The target was a NUDIX hydrolase from Halococcus: MADDETPEVAYERRKVVQAGALVRYKFIYPASAERYPPGACYALHYGVTNPANPSVDVEWPVGPEQGTMLRYDNDHGDGTHHRHVDGDLDSDYEFPGSVAAIYERFFEETGIEPFGPRPEEYEI

The starting binder was a nanobody, numbered sequentially along its chain: QLQLVESGGGLVQAGGSMRLSCAASGTLSIFGMGWHRQAPGKQRELVAKIVGTITSYDDSVKGRFTISRDNTKNTVYLQMNSLKVEDTAVYYCAALVISDSITLYWGQGTQVTVSS

Here is the predicted structure of the unmutated complex.
Amino acid sequence: MADDETPEVAYERRKVVQAGALVRYKFIYPASAERYPPGACYALHYGVTNPANPSVDVEWPVGPEQGTMLRYDNDHGDGTHHRHVDGDLDSDYEFPGSVAAIYERFFEETGIEPFGPRPEEYEI
Amino acid sequence: QLQLVESGGGLVQAGGSMRLSCAASGTLSIFGMGWHRQAPGKQRELVAKIVGTITSYDDSVKGRFTISRDNTKNTVYLQMNSLKVEDTAVYYCAALVISDSITLYWGQGTQVTVSS
């Protein structure tokens, strides 16, 4: 297995987008297509800035550990793509065929002004 | 300070439809909104919530209820279709404010009664 330690893009940024909420965007390209289909490691996360100090009624779950409200990722290195809504794995989710589609969907769904590398520029 | 004003509710026959509305007013920035319900003798339970365009639903209402939000007015709606007698409850609007802490604000509730 070749060592891919020098990616063309290695981007990871955290941006506070509302009082108490942030977006985290990780994009590493190129990456192993087997471990990180289709060839990039990514994570797009919309969640609370301080999940360790919630004061919310338990009836409004904030997500298990990270205060996750919406997350798309393939960064486990096992070849799978995940979507999490309000901390829960979306068992009906299917990879839409490109990371570009995920990027577009994520920012449309959250209503946040897009930022960072655009996966379509790398045709992934 | 945040105030939630609910409207809608009332009596409806099983199989019918009803739309609830909840308008938020105040100076606080609202992260998300949702609906909870409490049937007689039961705990209050989450029915549906919306954060931005992201929605989630209790399994018992999936396919029948739709939550939506008018971002320009901080107003949330619950469209309830194919109503069942077990949907009878007081429905509460809730708004989530996130800052350096997470605070949930509640409306006073509106009665929904589904008769056979």
């Amino acid at each position: 297995m070749a060592d891919d330690e020098t990616p063309e893009v290695a981007y990871e940024r955290r941006k506070v987008v509302q009082a108490g909420a942030l977006v985290r965007y990780k994009f590493i390209y190129p990456a192993s297509a087997e471990r990180y289909p289709p060839g990039a490691c990514y994570a797009l996360h919309y969640g609370v800035t301080n999940p360790a100090n919630p004061s919310v009624d338990v009836e409004w779950p904030v997500g298990p550990e990270q205060g996750t409200m919406l997350r798309y990722d393939n960064d486990h290195g096992d070849g799978t793509h995940h979507r999490h809504v309000d901390g829960d794995l979306d068992s009906d989710y299917e990879f839409p065929g490109s990371v570009a589609a995920i990027y577009e969907r994520f920012f449309e769904e959250t209503g946040i002004e897009p930022f960072g590398p655009r996966p379509e520029e790398y045709e992934i | 300070q945040l105030q939630l004003v609910e409207s809608g509710g009332g009596l409806v026959q099983a199989g019918g439809s009803m739309r609830l509305s909840c308008a938020a007013s105040g100076t606080l920035s609202i992260f998300g909104m949702g609906w909870h319900r409490q049937a007689p003798g039961k705990q209050r339970e989450l029915v549906a919530k919306i954060v931005g365009t992201i929605t989630s639903y209790d399994d018992s209402v999936k396919g029948r209820f739709t939550i939506s939000r008018d971002n320009t007015k901080n107003t949330v709606y619950l469209q309830m279709n194919s109503l069942k007698v077990e949907d009878t409850a007081v429905y509460y609007c809730a708004a989530l404010v996130i800052s350096d802490s997470i605070t949930l604000y509640w409306g006073q509730g509106t009665q929904v009664t589904v008769s056979s």

All structures and effects on binding described here were predicted by a model, not measured in a laboratory.

The first mutant changed binder glycine 32 to tryptophan in CDR1. The starting design had no reliable pose, so the glycine had no assignable contacts. The mutant came out behind in the prediction and was dropped. It had no settled pose either, so contacts could not explain the loss.

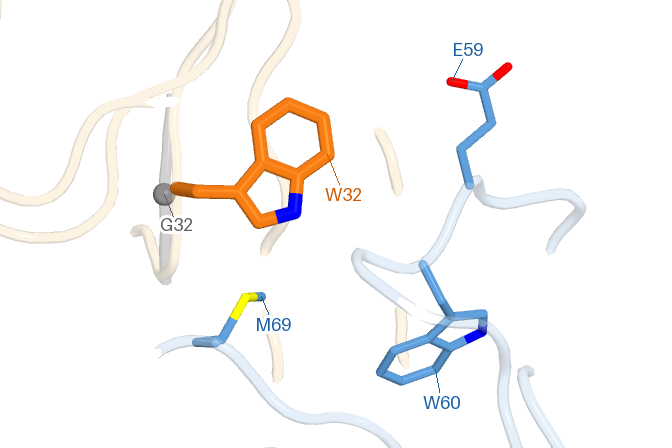
Glycine 32 to tryptophan is shown with the old residue in gray, the new one in orange, and target Glu59, Trp60 and Met69 in blue. The close-ups each come from a single predicted structure, whose polar contacts are dashed; some don't hold up in repeat predictions, and the text doesn't count them.

Also in CDR1, glycine 34 to leucine replaced another residue with no known partners. The prediction was essentially unchanged. The added hydrophobic side chain left the binder's placement uncertain, and the starting design remained the baseline.

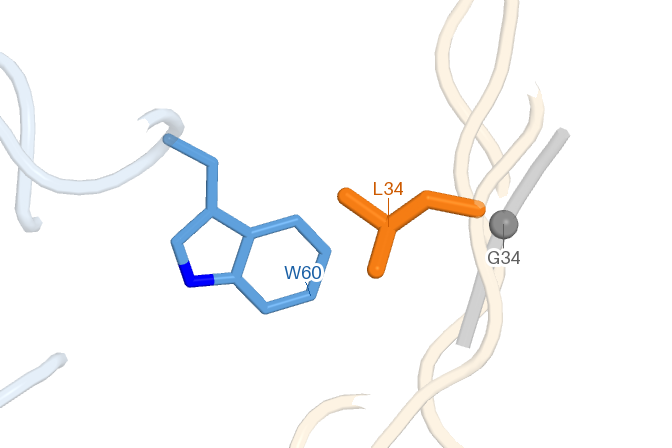
Glycine 34 to leucine is shown with target Trp60.

In CDR2, lysine 49 to phenylalanine swapped a charged side chain, its contacts undefined, for an aromatic ring. This was expected to hurt binding. No dependable pose emerged to suggest why, and the lysine stayed.

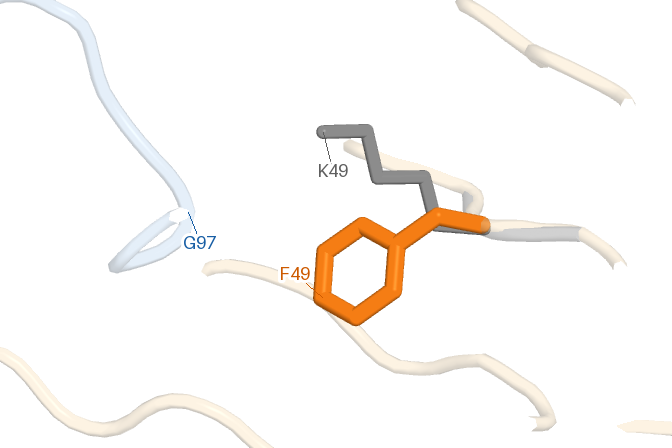
Lysine 49 to phenylalanine appears with target Gly97, the old binder laid onto the new pose.

Isoleucine 54 to arginine put a positive charge at a hydrophobic CDR2 position whose partners were likewise unknown. The mutant fell behind the baseline in the prediction. Its placement remained unresolved, as did the cause.

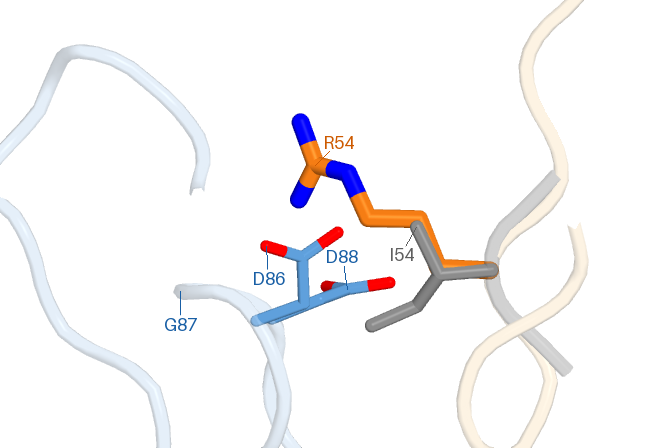
Isoleucine 54 to arginine is drawn with target Asp86, Gly87 and Asp88.

Next door, threonine 53 to aspartate introduced a negative charge, again with no established contacts to compare. It was expected to make little difference. The model still could not place the binder with confidence, and the mutation was not kept.

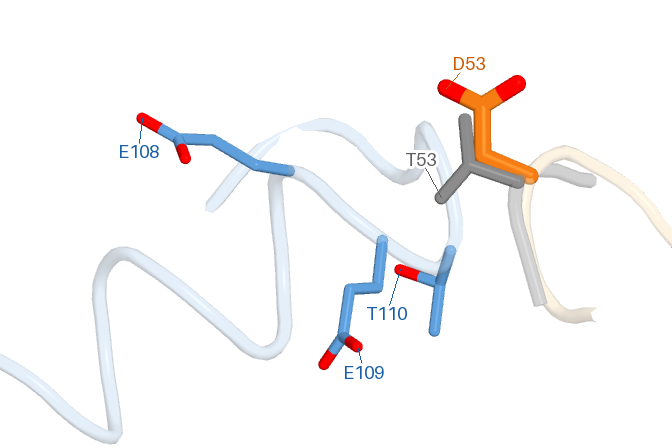
Threonine 53 to aspartate appears with target Glu108, Glu109 and Thr110.

In CDR3, isoleucine 102 to tryptophan enlarged a residue that had no defined partners. The mutant came out ahead in the prediction and became the baseline. The binder now had a credible pose, with Trp102 against target Val48, Asn53, Val56 and Trp60. The broad indole ring probably anchored it by covering more of this largely hydrophobic patch than isoleucine could.

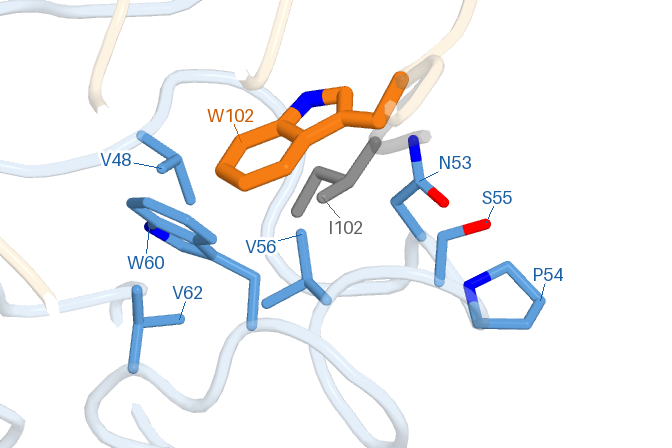
Isoleucine 102 to tryptophan is shown among target residues including Val48, Asn53, Val56 and Trp60.

Isoleucine 54 to threonine altered a CDR2 residue that now rested against target Tyr46, Leu70, Glu109 and Thr110. The mutation was expected to hurt badly. The pose became uncertain again, suggesting that a smaller, more polar side chain could not maintain the packing around target Tyr46 and Leu70.

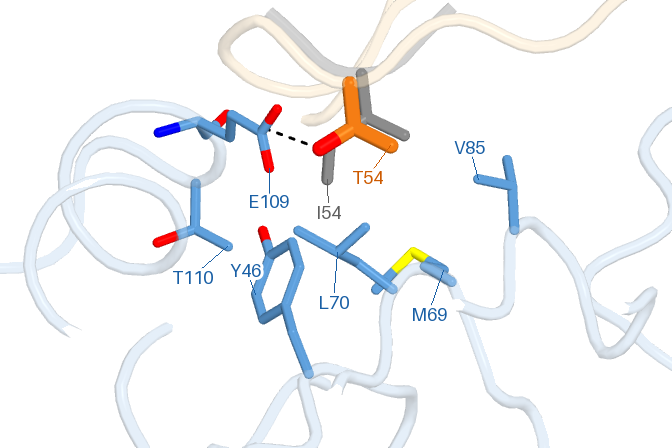
Isoleucine 54 to threonine is drawn with target residues including Tyr46, Leu70, Glu109 and Thr110.

Leucine 96 to lysine changed a CDR3 residue that lay against target Trp60. The prediction put this mutant far behind, and it had no reliable pose. A likely reason was that lysine gave up a compact hydrophobic contact and brought a charge that was costly to shield from water.

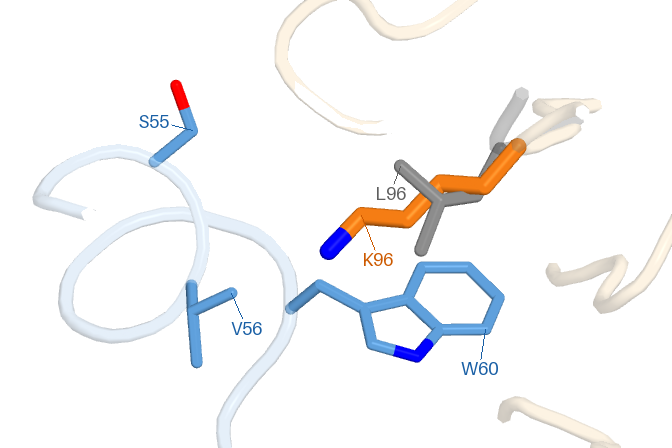
Leucine 96 to lysine is laid onto the baseline pose beside target Ser55, Val56 and Trp60.

Isoleucine 54 to valine removed one carbon from the CDR2 side chain touching target Tyr46, Leu70, Glu109 and Thr110. This mutant came out behind in the prediction. Val54 still met Leu70 and Glu109, with a backbone hydrogen bond to the latter, but no longer reached Tyr46 or Thr110. Elsewhere, binder Val51 and Trp102 picked up target Met69 and Val62, respectively, while binder Lys49 lost its packing against target Pro61. Position 54 seemed to need reach as well as hydrophobicity.

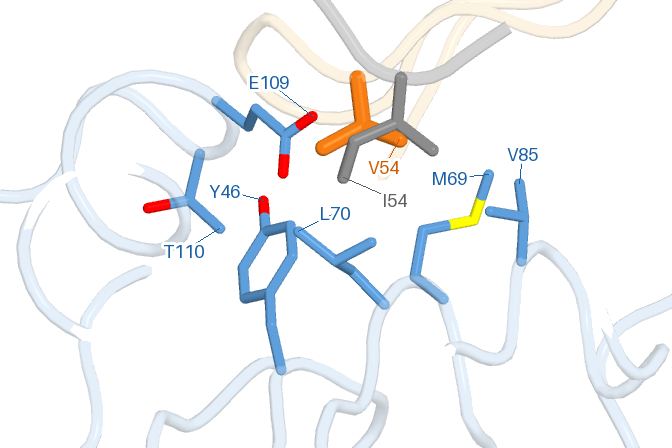
Isoleucine 54 to valine appears with target residues including Tyr46, Leu70, Glu109 and Thr110.

Glycine 32 to alanine added a methyl group where CDR1 only grazed target Trp60. The change was expected to hurt, and the binder could no longer be placed reliably. Since tryptophan had also lost ground here, the position may have lacked room for a side chain or needed glycine's backbone freedom.

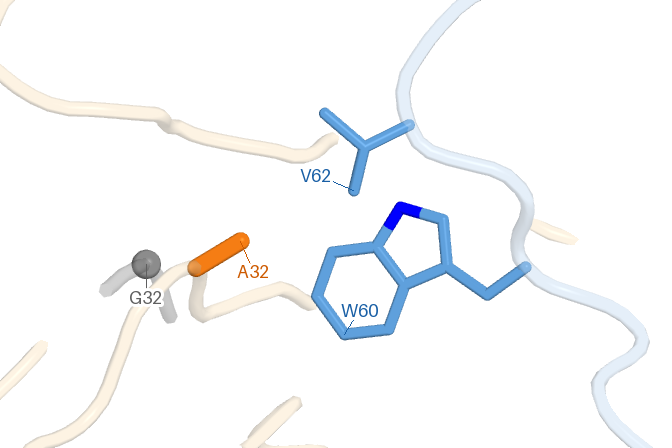
Glycine 32 to alanine is shown with target Trp60 and Val62.

Threonine 53 to lysine replaced a CDR2 residue that hydrogen bonded to the backbone of target Glu109 through both its own backbone and its side chain. The mutation was expected to help and was carried forward. Lys53 kept the bond between backbones, lay against Glu109 and formed a salt bridge with target Glu108. A long, positive side chain plausibly suited this acidic helix end.

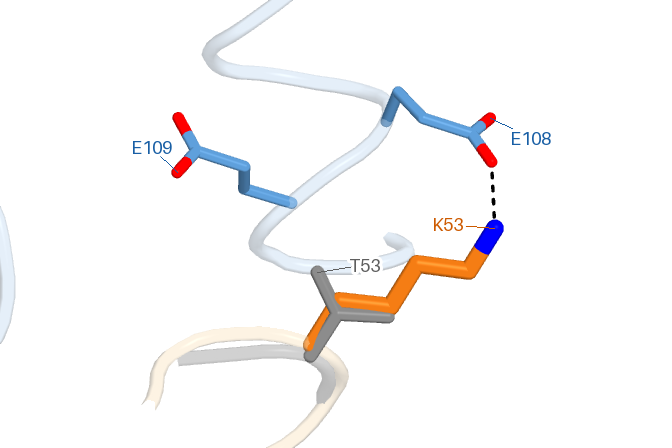
Threonine 53 to lysine is drawn with target Glu108 and Glu109.

Glycine 52 to arginine added a long side chain where CDR2 had only brushed target Glu109. The mutant moved ahead in the prediction and became the baseline. Arg52 leaned on target Thr110 and hydrogen bonded to its backbone, while binder Ile54 gave up its contact with Thr110. The gain probably came from engaging surface that glycine could not reach.

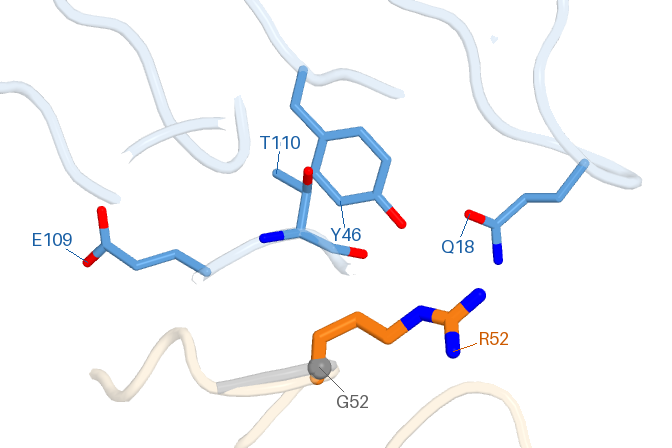
Glycine 52 to arginine appears with target Gln18, Tyr46, Glu109 and Thr110.

Isoleucine 54 to tyrosine changed the CDR2 residue still touching target Tyr46, Leu70 and Glu109. This was expected to help, and it joined the baseline. Tyr54 packed against target Tyr46, Met69 and Leu70, hydrogen bonded to the backbones of Met69 and Asp86 and to the Asp86 side chain, and paired its backbone with that of Glu109. The ring apparently filled the hydrophobic site while delivering a hydroxyl to polar partners.

Other shifts may have contributed. Binder Phe31 gained target Val48, and binder Arg52 left target Thr110 for Gln18 and the backbone of Gly111, although binder Lys49 stopped packing against target Pro61.

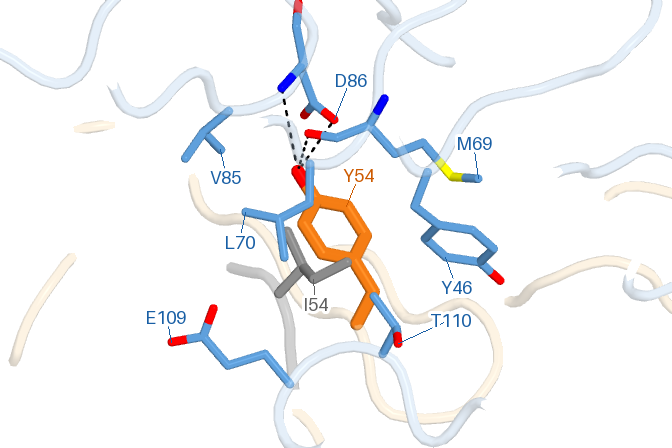
Isoleucine 54 to tyrosine is shown among target residues including Tyr46, Met69, Leu70, Asp86 and Glu109.

Lysine 53 to glycine removed a CDR2 side chain. In this baseline, the lysine touched target Gly111 and shared a backbone hydrogen bond with Thr110, without its earlier salt bridge. The mutant came out far behind in the prediction. Gly53 bonded to the backbone of target Glu109 instead, and binder Arg52 gained a hydrogen bond to target Gln18. These contacts hardly explained so large a loss, though glycine may have made the loop too flexible.

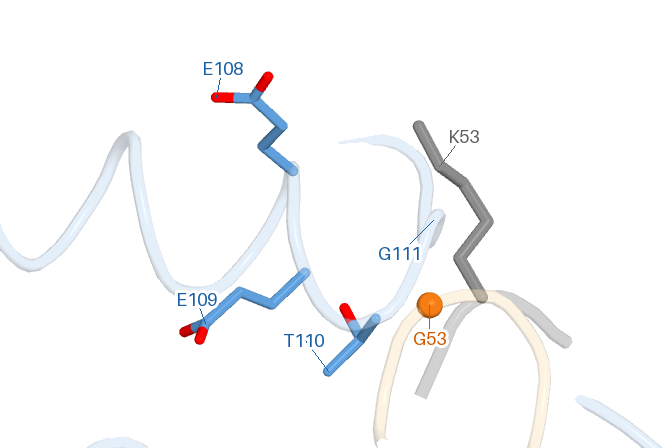
Lysine 53 to glycine is drawn with target Glu108, Glu109, Thr110 and Gly111.

Lysine 53 to serine shortened the same residue beside target Thr110 and Gly111. The prediction left it about level with the baseline, and lysine was retained. Ser53 preserved the backbone bond to Thr110 and packed against that residue, while binder Arg52 lost contact with target Gln18. Set beside the glycine result, this suggested that backbone geometry now mattered more here than charge.

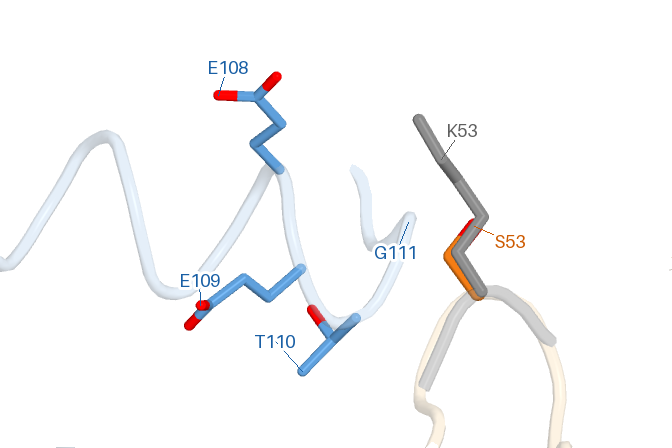
Lysine 53 to serine appears with target Glu108, Glu109, Thr110 and Gly111.

Valine 51 to glutamate placed an acid where CDR2 had rested on target Met69. The mutation was expected to hurt severely, and no trustworthy pose remained. A carboxylate was probably a poor partner for the nonpolar methionine, particularly at a site already rich in acidic residues.

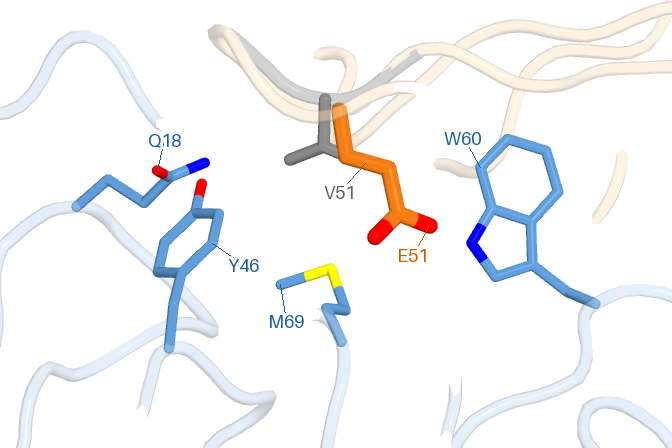
Valine 51 to glutamate is laid onto the baseline pose with target Gln18, Tyr46, Trp60 and Met69.

Phenylalanine 31 to histidine exchanged the CDR1 ring that nestled among target Gln18, Gly20, Ala21, Val48 and Met69. The mutant fell far behind in the prediction. His31 hydrogen bonded to target Gln18 and Tyr46 but lost the phenylalanine's packing. CDR2 shifted too: binder Val51 lost target Met69, Arg52 traded target Gln18 and Gly111 for Thr110, and Lys53 regained its salt bridge with target Glu108. The new polar contacts apparently could not replace a well-buried hydrophobic ring.

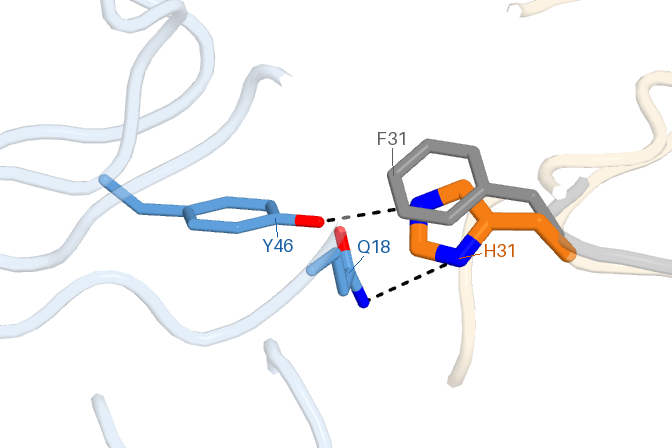
Phenylalanine 31 to histidine is shown with target Gln18 and Tyr46, the old binder laid onto the new pose.

Arginine 52 to serine cut back the CDR2 residue that touched target Gln18 and Ile112 and hydrogen bonded to the backbone of Gly111. The prediction placed this mutant far behind, and its pose was uncertain. Serine, like the original glycine, was probably too short to span those partners.

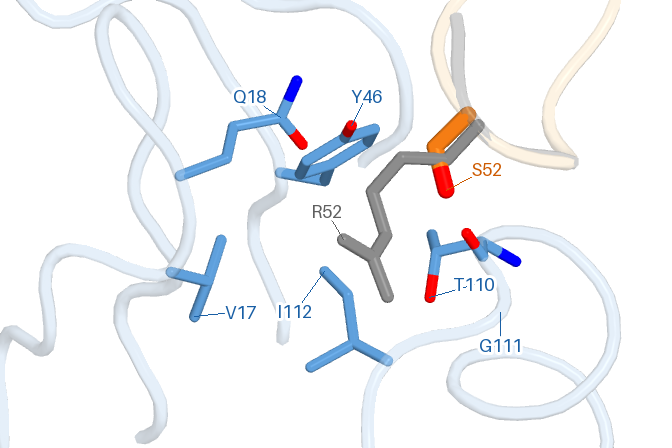
Arginine 52 to serine is laid onto the baseline pose with target residues including Gln18, Gly111 and Ile112.

The best design came out far ahead of the start in the prediction and had a confidently modelled interface. It combined isoleucine 102 to tryptophan, threonine 53 to lysine, glycine 52 to arginine and isoleucine 54 to tyrosine.

Its sequence was: QLQLVESGGGLVQAGGSMRLSCAASGTLSIFGMGWHRQAPGKQRELVAKIVRKYTSYDDSVKGRFTISRDNTKNTVYLQMNSLKVEDTAVYYCAALVISDSWTLYWGQGTQVTVSS

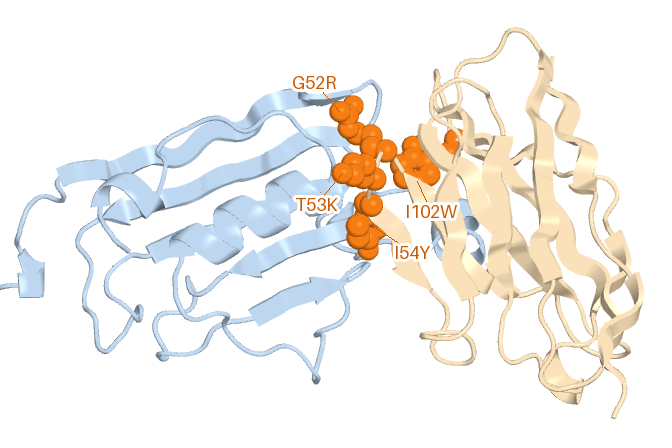
The whole final complex is shown with the target in pale blue, the binder in pale orange and the side chains that differ from the start as orange spheres.

Against this target, the predictions favored hydrophobic anchors bordered by hydrogen bonds. Binder position 102 did best with tryptophan, which ended up against target Val48, Asn53 and Val56. Position 31 called for a nonpolar ring near target Val48 and Met69, while binder Val51 and Leu96 supplied aliphatic contacts to target Met69 and Trp60, respectively. At position 54, tyrosine combined packing against target Tyr46 and Leu70 with hydrogen bonds to Asp86. Position 52 favored arginine's reach toward target Gln18, Gly111 and Ile112, and position 53 accepted lysine or serine, both of which held the backbone bond to target Thr110.

Further modelled contacts joined binder His36, Leu46 and Leu104 to the target stretch from Glu59 to Pro61, and binder Ser56 to target Asp86, though none of these positions was mutated. Binder Lys49 touched target Trp60, hydrogen bonded to the Pro61 backbone and formed a salt bridge with Asp86. Phenylalanine there was disfavored, but was tried only before a pose had emerged.

The predictions also argued against glutamate at 51, lysine at 96 and histidine at 31, each of which brought charge or polarity to a hydrophobic contact. They disfavored a smaller residue or arginine at 54, a short residue at 52 and glycine at 53, whereas position 32 was best left as glycine.